# Side-chain changes in a minibinder for a Zoogloea DUF4136 protein

The target was a DUF4136 domain-containing protein from Zoogloea.

Target sequence: MRLRLLHLSTFLAALLTCTGAMAEPPTLHWQVPLPAGQGWRIVDLREGKGVRHEEYIPRGQGVEDYRERILIQRFKAPDMSPETYLGHIATGLAGHCRGFTTSGLVAGVREGLPHATRSAYCGTFNGRDYGYVIAQKVFRDDDHLFVVEREWRVPGFFVDATGMASLNFGSSAEDEALKKDIRQAVRWLTEQVNPGGAAPMPGAAPAAVPTAPEPTLQRARRKP

Starting binder sequence: MDDDADIYFIRIRRFRDGGKLKKMYIYIAKDDDDDGDVIVYVYVVIRDDDDEIIYRYPLNKKKK

This is the structural model for those sequences.
């Protein structure tokens, strides 16, 4: 059985013909209110095989050259803690980053549901001239992980041997704006992203996204 | 769910490389090793319309 592996499954979402309209707690249908102000639009939506995946970018940005992204996911994951999930994702990303580190992990329980929050820093992604900053929150219930992340594609940055990321992009105004955005995203994750949150925004069908040129990102000019 | 269902499809990134649009997927799966122990792997798949490269990173190898 276990030798048959492992990566193909029939997820029967057992739509039990539950006897009537007993109210289930909304923790089975958690919802993420998108932040105001940037015209967040869906660019990928998939559901099936025990996974739901939603990807959003701001209006005016493209899937190939976005500067910001929100990812919202639900997985069947009966045995994985939020902390373990975040560690696994970091392992996968770190293998494709020059310079990688994470913030301290903040974990807790809210309304009986374990959760964890952390940021990840990829100095240079996969040989490109840019990196990523990613803020993440994960909950679980009995059977699922629920993941929300907010991600920035930024000019390449240095991560030293102690794991300190130097977010210096050539302008202190840009550096401070990014840091402000990260703080606001952490606040949004903390305050707005909870089990049974606000209803999802009504579905924008994904717009066709024009192919845009590679982003013109300014790298820090400081020599390492 | 049985162990065949332990695939967690987790992340997609889109990027250009050599004029091609590529997608990176990260997912987690359990598999048996030579001793029958369960090993958790992180898989990273990078693909475009023509090619697919799969990277596999072992995580927790449970002893005996």
């Amino acid at each position: 059985m276990r030798l048959r592996l492992l990566h193909l499954s029939t997820f029967l979402a057992a739509l039990l013909t539950c006897t009537g309209a007993m109210a289930e707690p909304p923790t089975l249908h958690w919802q993420v209110p998108l932040p105001a102000g940037q015209g967040w639009r869906i660019v990928d939506l998939r559901e099936g095989k025990g996974v739901r995946h939603e990807e959003y970018i701001p209006r005016g940005q493209g899937v190939e050259d976005y500067r910001e992204r929100i990812l919202i996911q639900r997985f069947k994951a009966p045995d994985m803690s939020p902390e373990t999930y975040l560690g696994h994702i970091a392992t996968g990303l770190a293998g494709h980053c020059r310079g990688f580190t994470t913030s301290g992990l903040v974990a807790g329980v809210r309304e009986g549901l374990p959760h964890a929050t952390r940021s990840a820093y990829c100095g240079t992604f996969n040989g490109r001239d840019y990196g990523y900053v990613i803020a993440q929150k994960v909950f679980r219930d009995d059977d699922h992980l629920f993941v929300v992340e907010r991600e920035w594609r930024v000019p390449g940055f240095f991560v030293d041997a102690t794991g300190m990321a130097s977010l210096n992009f050539g302008s202190s105004a840009e550096d401070e704006a990014l840091k402000k955005d990260i703080r606001q995203a952490v606040r949004w994750l903390t305050e707005q992203v909870n089990p049974g949150g606000a209803a999802p925004m009504p579905g924008a069908a994904p717009a066709a996204v024009p192919t845009a040129p590679e982003p013109t990102l300014q790298r820090a000019r400081r020599k390492p | 769910m049985d162990d065949d269902a332990d695939i967690y499809f987790i992340r997609i990134r889109r990027f250009r490389d050599g004029g091609k649009l590529k997608k990176m997927y990260i997912y987690i799966a359990k598999d048996d090793d030579d001793d029958g122990d369960v090993i958790v792997y992180v898989y990273v798949v990078i693909r475009d319309d023509d090619d697919e490269i799969i990277y596999r990173y072992p995580l927790n190898k449970k002893k005996k």

All structures and effects on binding were computed, and are best read as a model's plausible estimates rather than measurements.

Candidate 1. Binder isoleucine 12, whose backbone hydrogen-bonded to target Arg69, was changed to arginine. The model suggested that this hindered recognition of the target. No reliable pose emerged, possibly because a long, charged side chain disturbed the backbone pairing.

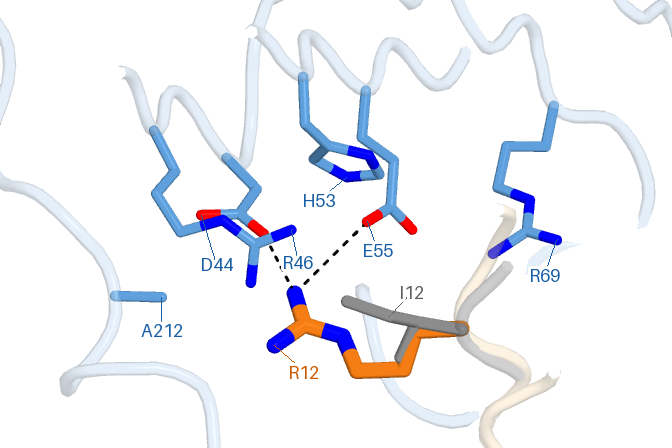
Isoleucine 12 to arginine near target Asp44, His53, Glu55 and Arg69, with the old side chain gray, the new one orange and target residues blue. Only one of the repeated predictions is pictured each time, with dashes for its possible hydrogen bonds; the text goes by what most predictions agree on, which may be fewer bonds.

Candidate 2. Tyrosine 55 was changed to tryptophan and leucine 59 to proline. Both lay in the binder's fourth strand, Tyr55 against target His96 and Leu59 against target His88 and Thr91. With these changes installed, the binder was predicted to be far inferior, and its placement was uncertain. Proline may have distorted the strand or tryptophan crowded the target helix.

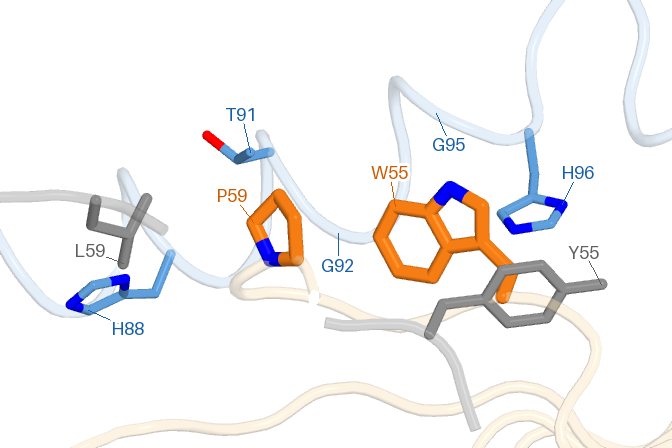
Tyrosine 55 to tryptophan and leucine 59 to proline, with target His88, Thr91 and His96.

Candidate 3. Alanine 5 was changed to lysine and isoleucine 7 to serine, in the binder's N-terminal loop, where neither had a steady target contact. The predicted effect was to leave binding about as it was. The pose shifted, but neither new residue engaged the target.

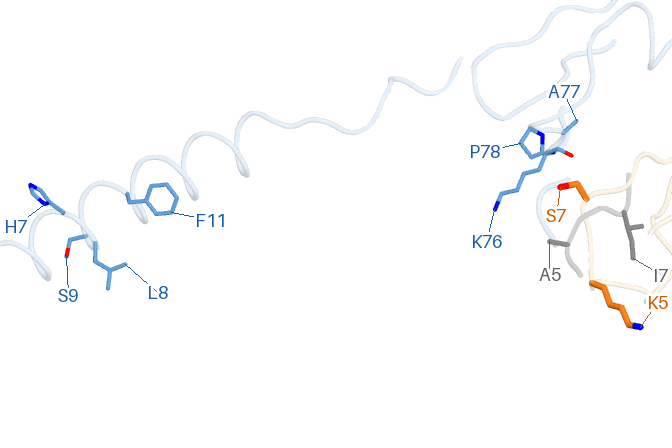
Alanine 5 to lysine and isoleucine 7 to serine, with target Lys76, Ala77 and Pro78.

Candidate 4. Alanine 5, which had no steady partner, was changed to aspartate, and isoleucine 28, which packed against target Met80 and His88 from the second strand, to valine. The model indicated essentially unaltered binding. Asp5 formed a salt bridge with target Arg219, while the shorter Val28 retained only His88. Gain and loss may have cancelled, or both were minor.

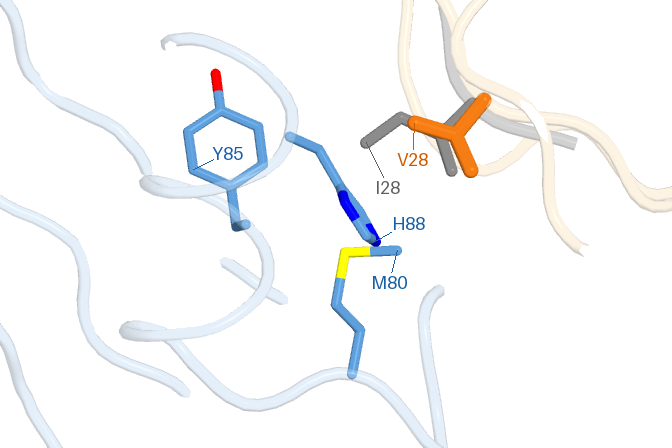
Isoleucine 28 to valine, with target Met80, Tyr85 and His88.

Candidate 5. Arginine 16, a first-strand residue salt-bridged to target Glu64, was changed to tryptophan. Predicted affinity stayed roughly level. In a shifted pose, Trp16 made a backbone hydrogen bond to target Arg128, suggesting that the salt bridge was replaceable.

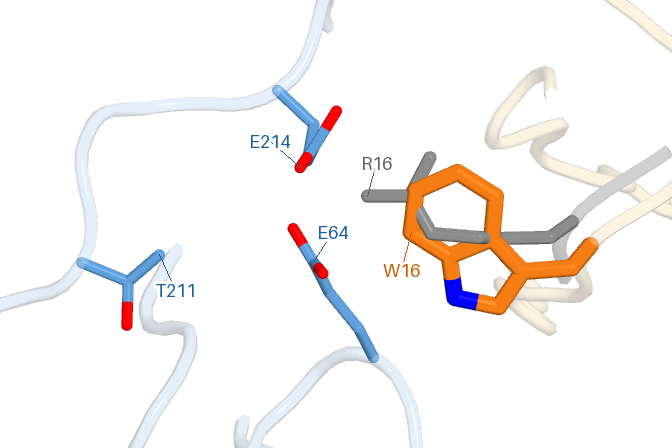
Arginine 16 to tryptophan, with target Glu64, Thr211 and Glu214.

Candidate 6. Isoleucine 12, the backbone partner of target Arg69, was changed to aspartate. For this variant, the computed strength of binding shrank sharply, and no dependable pose was found. Since both charges had now fared badly, the position probably needed an uncharged side chain suited to a strand.

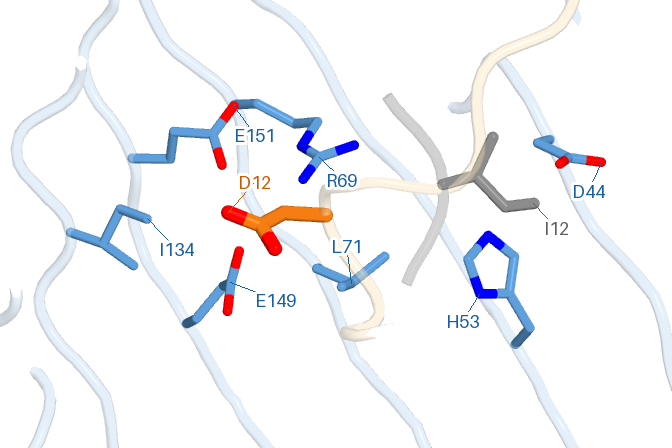
Isoleucine 12 to aspartate, laid onto the template's pose, with target Asp44, His53, Arg69 and Leu71.

Candidate 7. Aspartate 4, a loop residue without steady contacts, was changed to glutamate, and isoleucine 12, bonded to target Arg69, to valine. The model suggested little effect on recognition. Glu4 remained free and Val12 kept the backbone bond, probably because valine shares isoleucine's nonpolar, β-branched character.

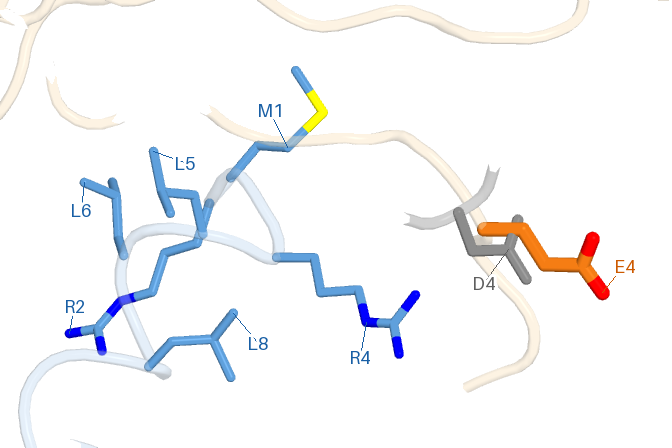
Aspartate 4 to glutamate, with target Met1, Arg2 and Arg4.

Candidate 8. In the fourth strand, isoleucine 53 was changed to lysine and leucine 59 to valine. Only Leu59 had steady contacts, with target His88 and Thr91. With both installed, the binder was predicted to be superior, and it became the template. Val59 kept those contacts and Lys53 made none. As the pose shifted, binder Ile28 reached target Tyr85, and binder Arg11 left target Ile89 and Glu149 for a salt bridge with Asp44, near the like-charged Arg46. Binder Ile10 lost its backbone bond to target Gln73. Valine may have suited the strand better, but neither the contacts nor any single change clearly explained the gain.

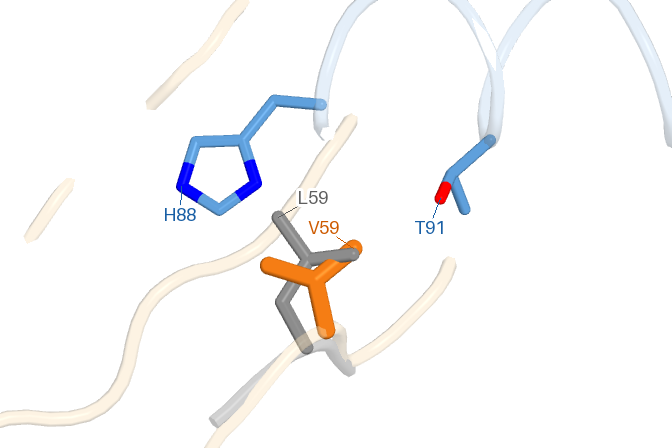
Leucine 59 to valine, with target His88 and Thr91.

Candidate 9. Aspartate 2, which had no steady contact, was changed to isoleucine, and phenylalanine 15, which rested on target Phe125, to glutamine. The predicted effect was to weaken binding greatly, leaving no trustworthy pose. Loss of aromatic packing was the likelier cause, although the changes were not separated.

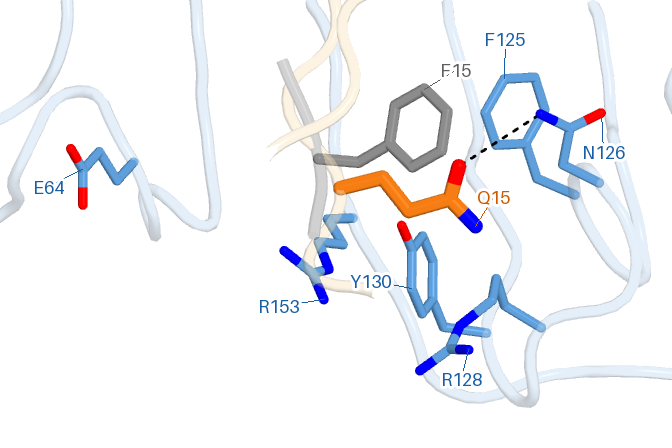
Phenylalanine 15 to glutamine, with target Phe125, Asn126, Arg128 and Tyr130.

Candidate 10. Isoleucine 7, which grazed target Leu217 and Arg222, was changed to proline, and alanine 29, which had no steady partner, to valine. The model returned much the same binding as for the template. Neither new residue made a lasting contact, consistent with both positions being peripheral.

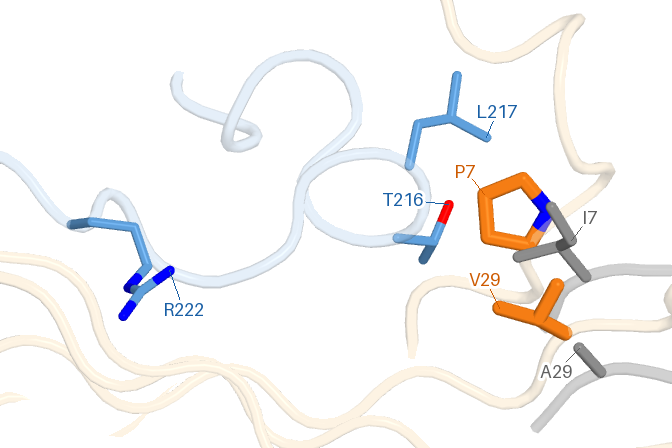
Isoleucine 7 to proline and alanine 29 to valine, with target Thr216, Leu217 and Arg222.

Candidate 11. Methionine 1, which was unengaged, was changed to tryptophan, and arginine 13 to valine. Arg13 had packed against target Phe125 and Tyr132, hydrogen-bonded to Tyr132 and paired with Glu151, while lying near the like-charged Arg69. Affinity was predicted to hold about steady. Trp1 found no partner, and Val13 kept only the contacts with the two rings. Elsewhere, binder Ile10 and Arg11 regained target Gln73 and Glu149, respectively. Nonpolar packing apparently sufficed at position 13.

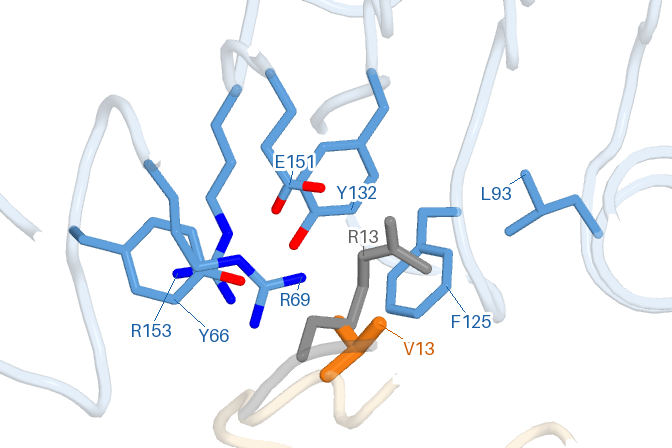
Arginine 13 to valine, with target Arg69, Phe125, Tyr132 and Glu151.

Candidate 12. Tyrosine 8, lying against target Phe75, Lys76, Ala77 and Met80, was changed to glutamate. Arginine 47, which brushed target Pro213, Glu214 and Pro215, was changed to leucine. The modelled strength of binding persisted. Glu8 formed a salt bridge with target Lys49, Leu47 had no steady contact, and binder Ile10 recovered its bond to target Gln73. The rearrangement may have offset the lost packing.

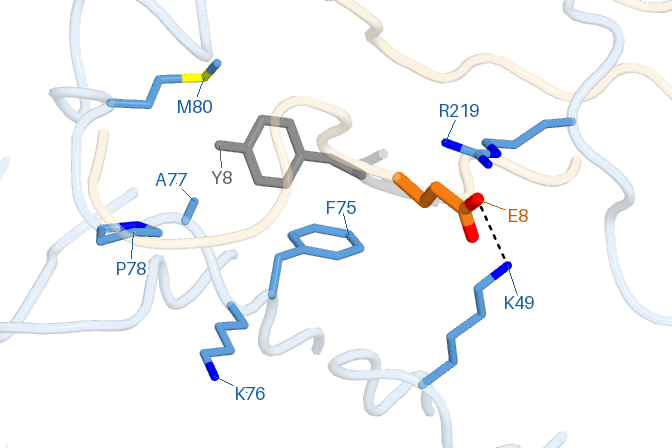
Tyrosine 8 to glutamate, with target Lys49, Phe75, Lys76, Ala77 and Met80.

Candidate 13. Aspartate 3 was changed to leucine and alanine 29 to isoleucine; neither had touched the target consistently. The model suggested that recognition was largely unaffected. The new side chains were equally unengaged, so their added hydrophobicity probably went unused. Binder Arg11 again moved from target Asp44 to Glu149, hinting that it had no strongly preferred partner.

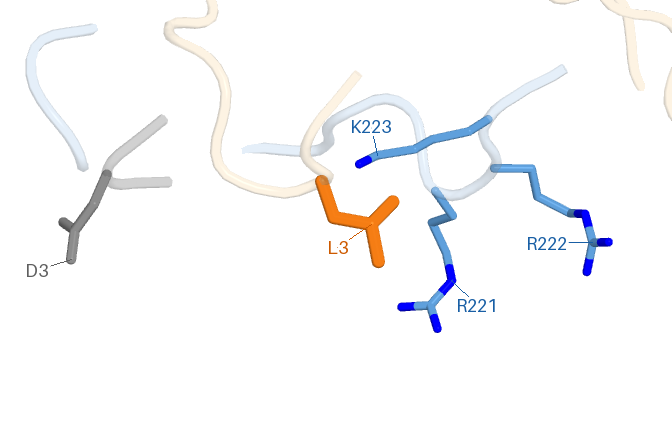
Aspartate 3 to leucine, with the template laid onto the new pose, near target Arg221, Arg222 and Lys223.

Candidate 14. In the first strand, arginine 11 was changed to tyrosine and arginine 13 to methionine. Arg11 had paired with target Asp44 near Arg46, while Arg13 had contacted target Phe125, Tyr132 and Glu151 near Arg69. With these changes, the binder was predicted to be the better one, and it replaced the template. Tyr11 packed against target Leu71, Ile89 and Glu149 and hydrogen-bonded to Glu149 and Glu151. Met13 retained Phe125 and Tyr132. Binder Phe9 gained target Phe75 and Tyr85, and binder Ile10 regained Gln73 but lost Ile89, while binder Tyr8 lost Ala77 and Met80. Tyrosine's ring and hydroxyl seemed well matched to this partly nonpolar, partly acidic site, and less repulsion from target arginines may have helped. Neither change was tested alone.

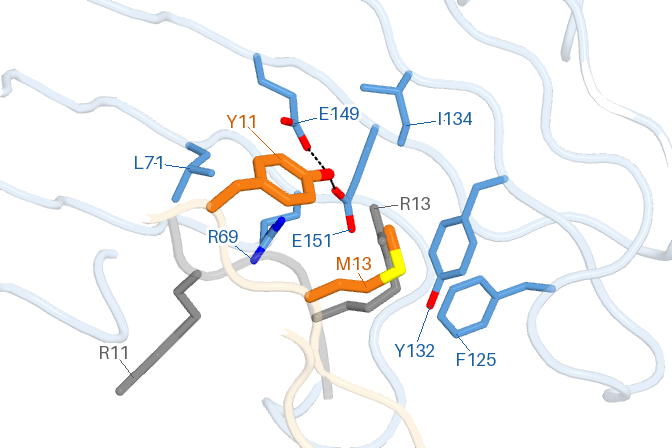
Arginine 11 to tyrosine and arginine 13 to methionine, with target Leu71, Phe125, Tyr132, Glu149 and Glu151.

Candidate 15. Phenylalanine 9, which packed against target Phe75, Met80, Tyr85 and Ile89, was changed to leucine. Isoleucine 54, in marginal contact with target Arg221, was changed to glutamate. The predicted effect was to weaken binding. Leu9 held no steady contact and Glu54 only grazed target Arg46. Binder Tyr11 lost target Ile89 and its hydrogen bond to Glu149, and binder Ile10 lost its bond to Gln73. The ring at position 9 may have steadied this whole segment, although a contribution from Glu54 could not be excluded.

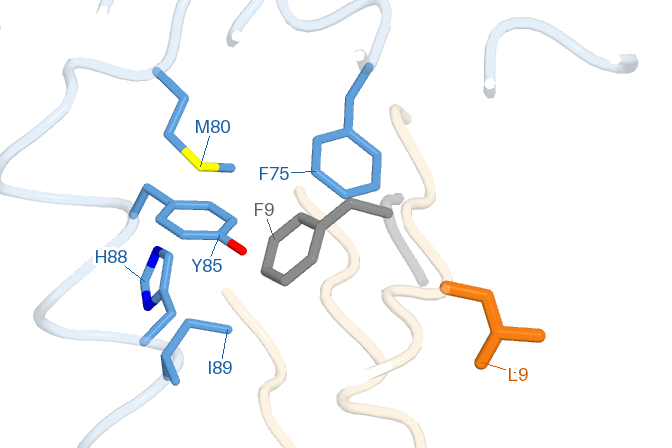
Phenylalanine 9 to leucine, with target Phe75, Met80, Tyr85 and Ile89.

Candidate 16. Aspartate 6 was changed to glutamate and glutamate 52 to glutamine, both at positions without steady contacts. The model indicated little alteration in binding. The pose shifted, but these conservative replacements remained unengaged, which probably explained the result.

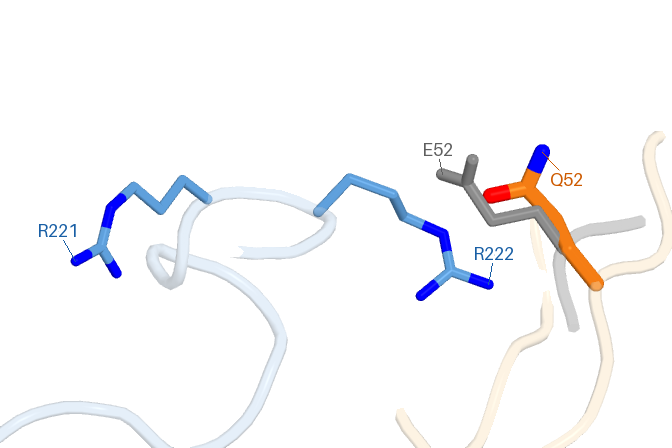
Glutamate 52 to glutamine, with target Arg221 and Arg222.

Candidate 17. Aspartate 2, salt-bridged to target Lys76 in this template, was changed to glutamine, and isoleucine 54, which skimmed target Arg221, to methionine. Expected affinity hardly moved. Gln2 lost the salt bridge and Met54 settled against target Ala220, suggesting that these outlying contacts were minor or offset each other.

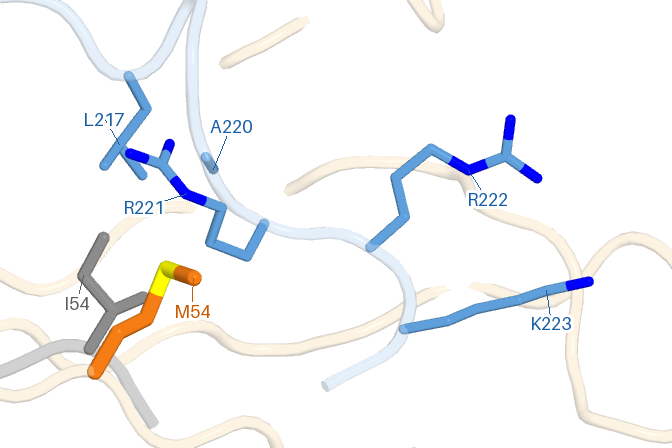
Isoleucine 54 to methionine, with target Leu217, Ala220 and Arg221.

Candidate 18. Isoleucine 10, which lay just before the first strand and made a backbone hydrogen bond to target Gln73, was changed to proline. The predicted strength of binding grew, and the change was kept. Pro10 preserved the bond, presumably through its carbonyl. Binder Tyr8 regained target Ala77 and Met80 and hydrogen-bonded to Asp79, while binder Phe9 lost target Tyr85 and binder Arg14 lost its packing against Glu55. Proline may have stiffened the loop in a shape suited to the target.

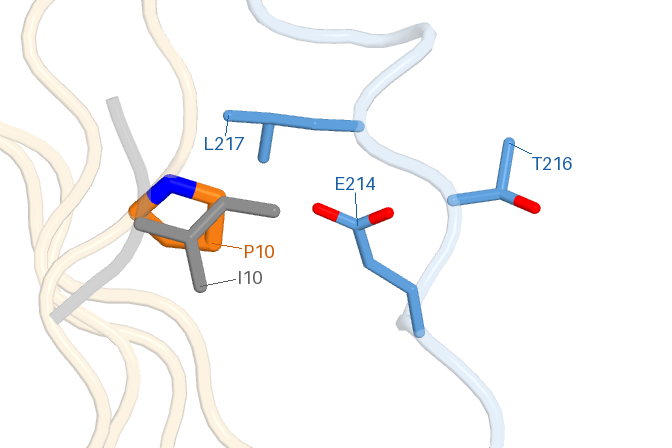
Isoleucine 10 to proline, with target Glu214, Thr216 and Leu217.

Candidate 18 was the best design overall, with a confidently modelled interface and far better predicted binding than the starting design. It carried Pro10, Tyr11, Met13, Lys53 and Val59.

Final binder sequence: MDDDADIYFPYIMRFRDGGKLKKMYIYIAKDDDDDGDVIVYVYVVIRDDDDEKIYRYPVNKKKK

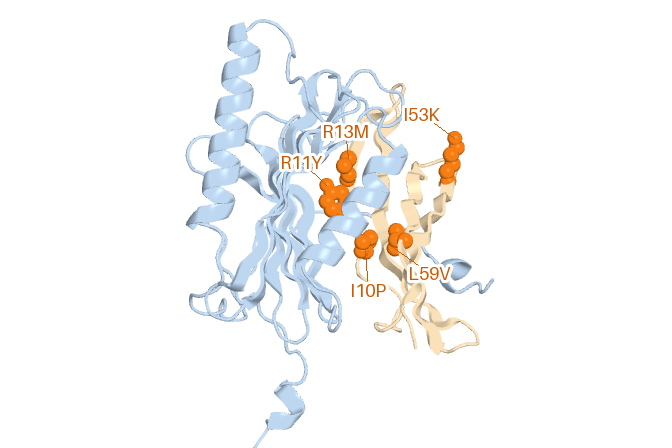
The final complex, with the target pale blue, the binder pale orange and side chains that differ from the start as orange spheres.

The predictions favored an interface built around the binder's first strand and the preceding loop. They favored an aromatic ring at position 9 near target Phe75, proline at 10 beside Gln73, and tyrosine at 11 reaching Leu71, Ile89, Glu149 and Glu151. Position 12 suited isoleucine or valine, with its backbone bonded to target Arg69. A nonpolar residue at 13 and phenylalanine at 15 covered the patch around target Phe125. Binder Arg14 and Asp17, never varied, supplied salt bridges to target Asp44 and Glu55 and to Arg128, respectively.

A second modelled surface covered the target helix from Tyr85 to His96, using nonpolar binder residues at 24, 26, 28, 42, 44 and 59 and tyrosines at 55 and 57. The predictions argued against either charge at position 12 and, from paired changes only, against removing the rings at 9 or 15 or combining tryptophan at 55 with proline at 59. Changes among the binder's first seven residues, including a new salt bridge, brought no predicted benefit.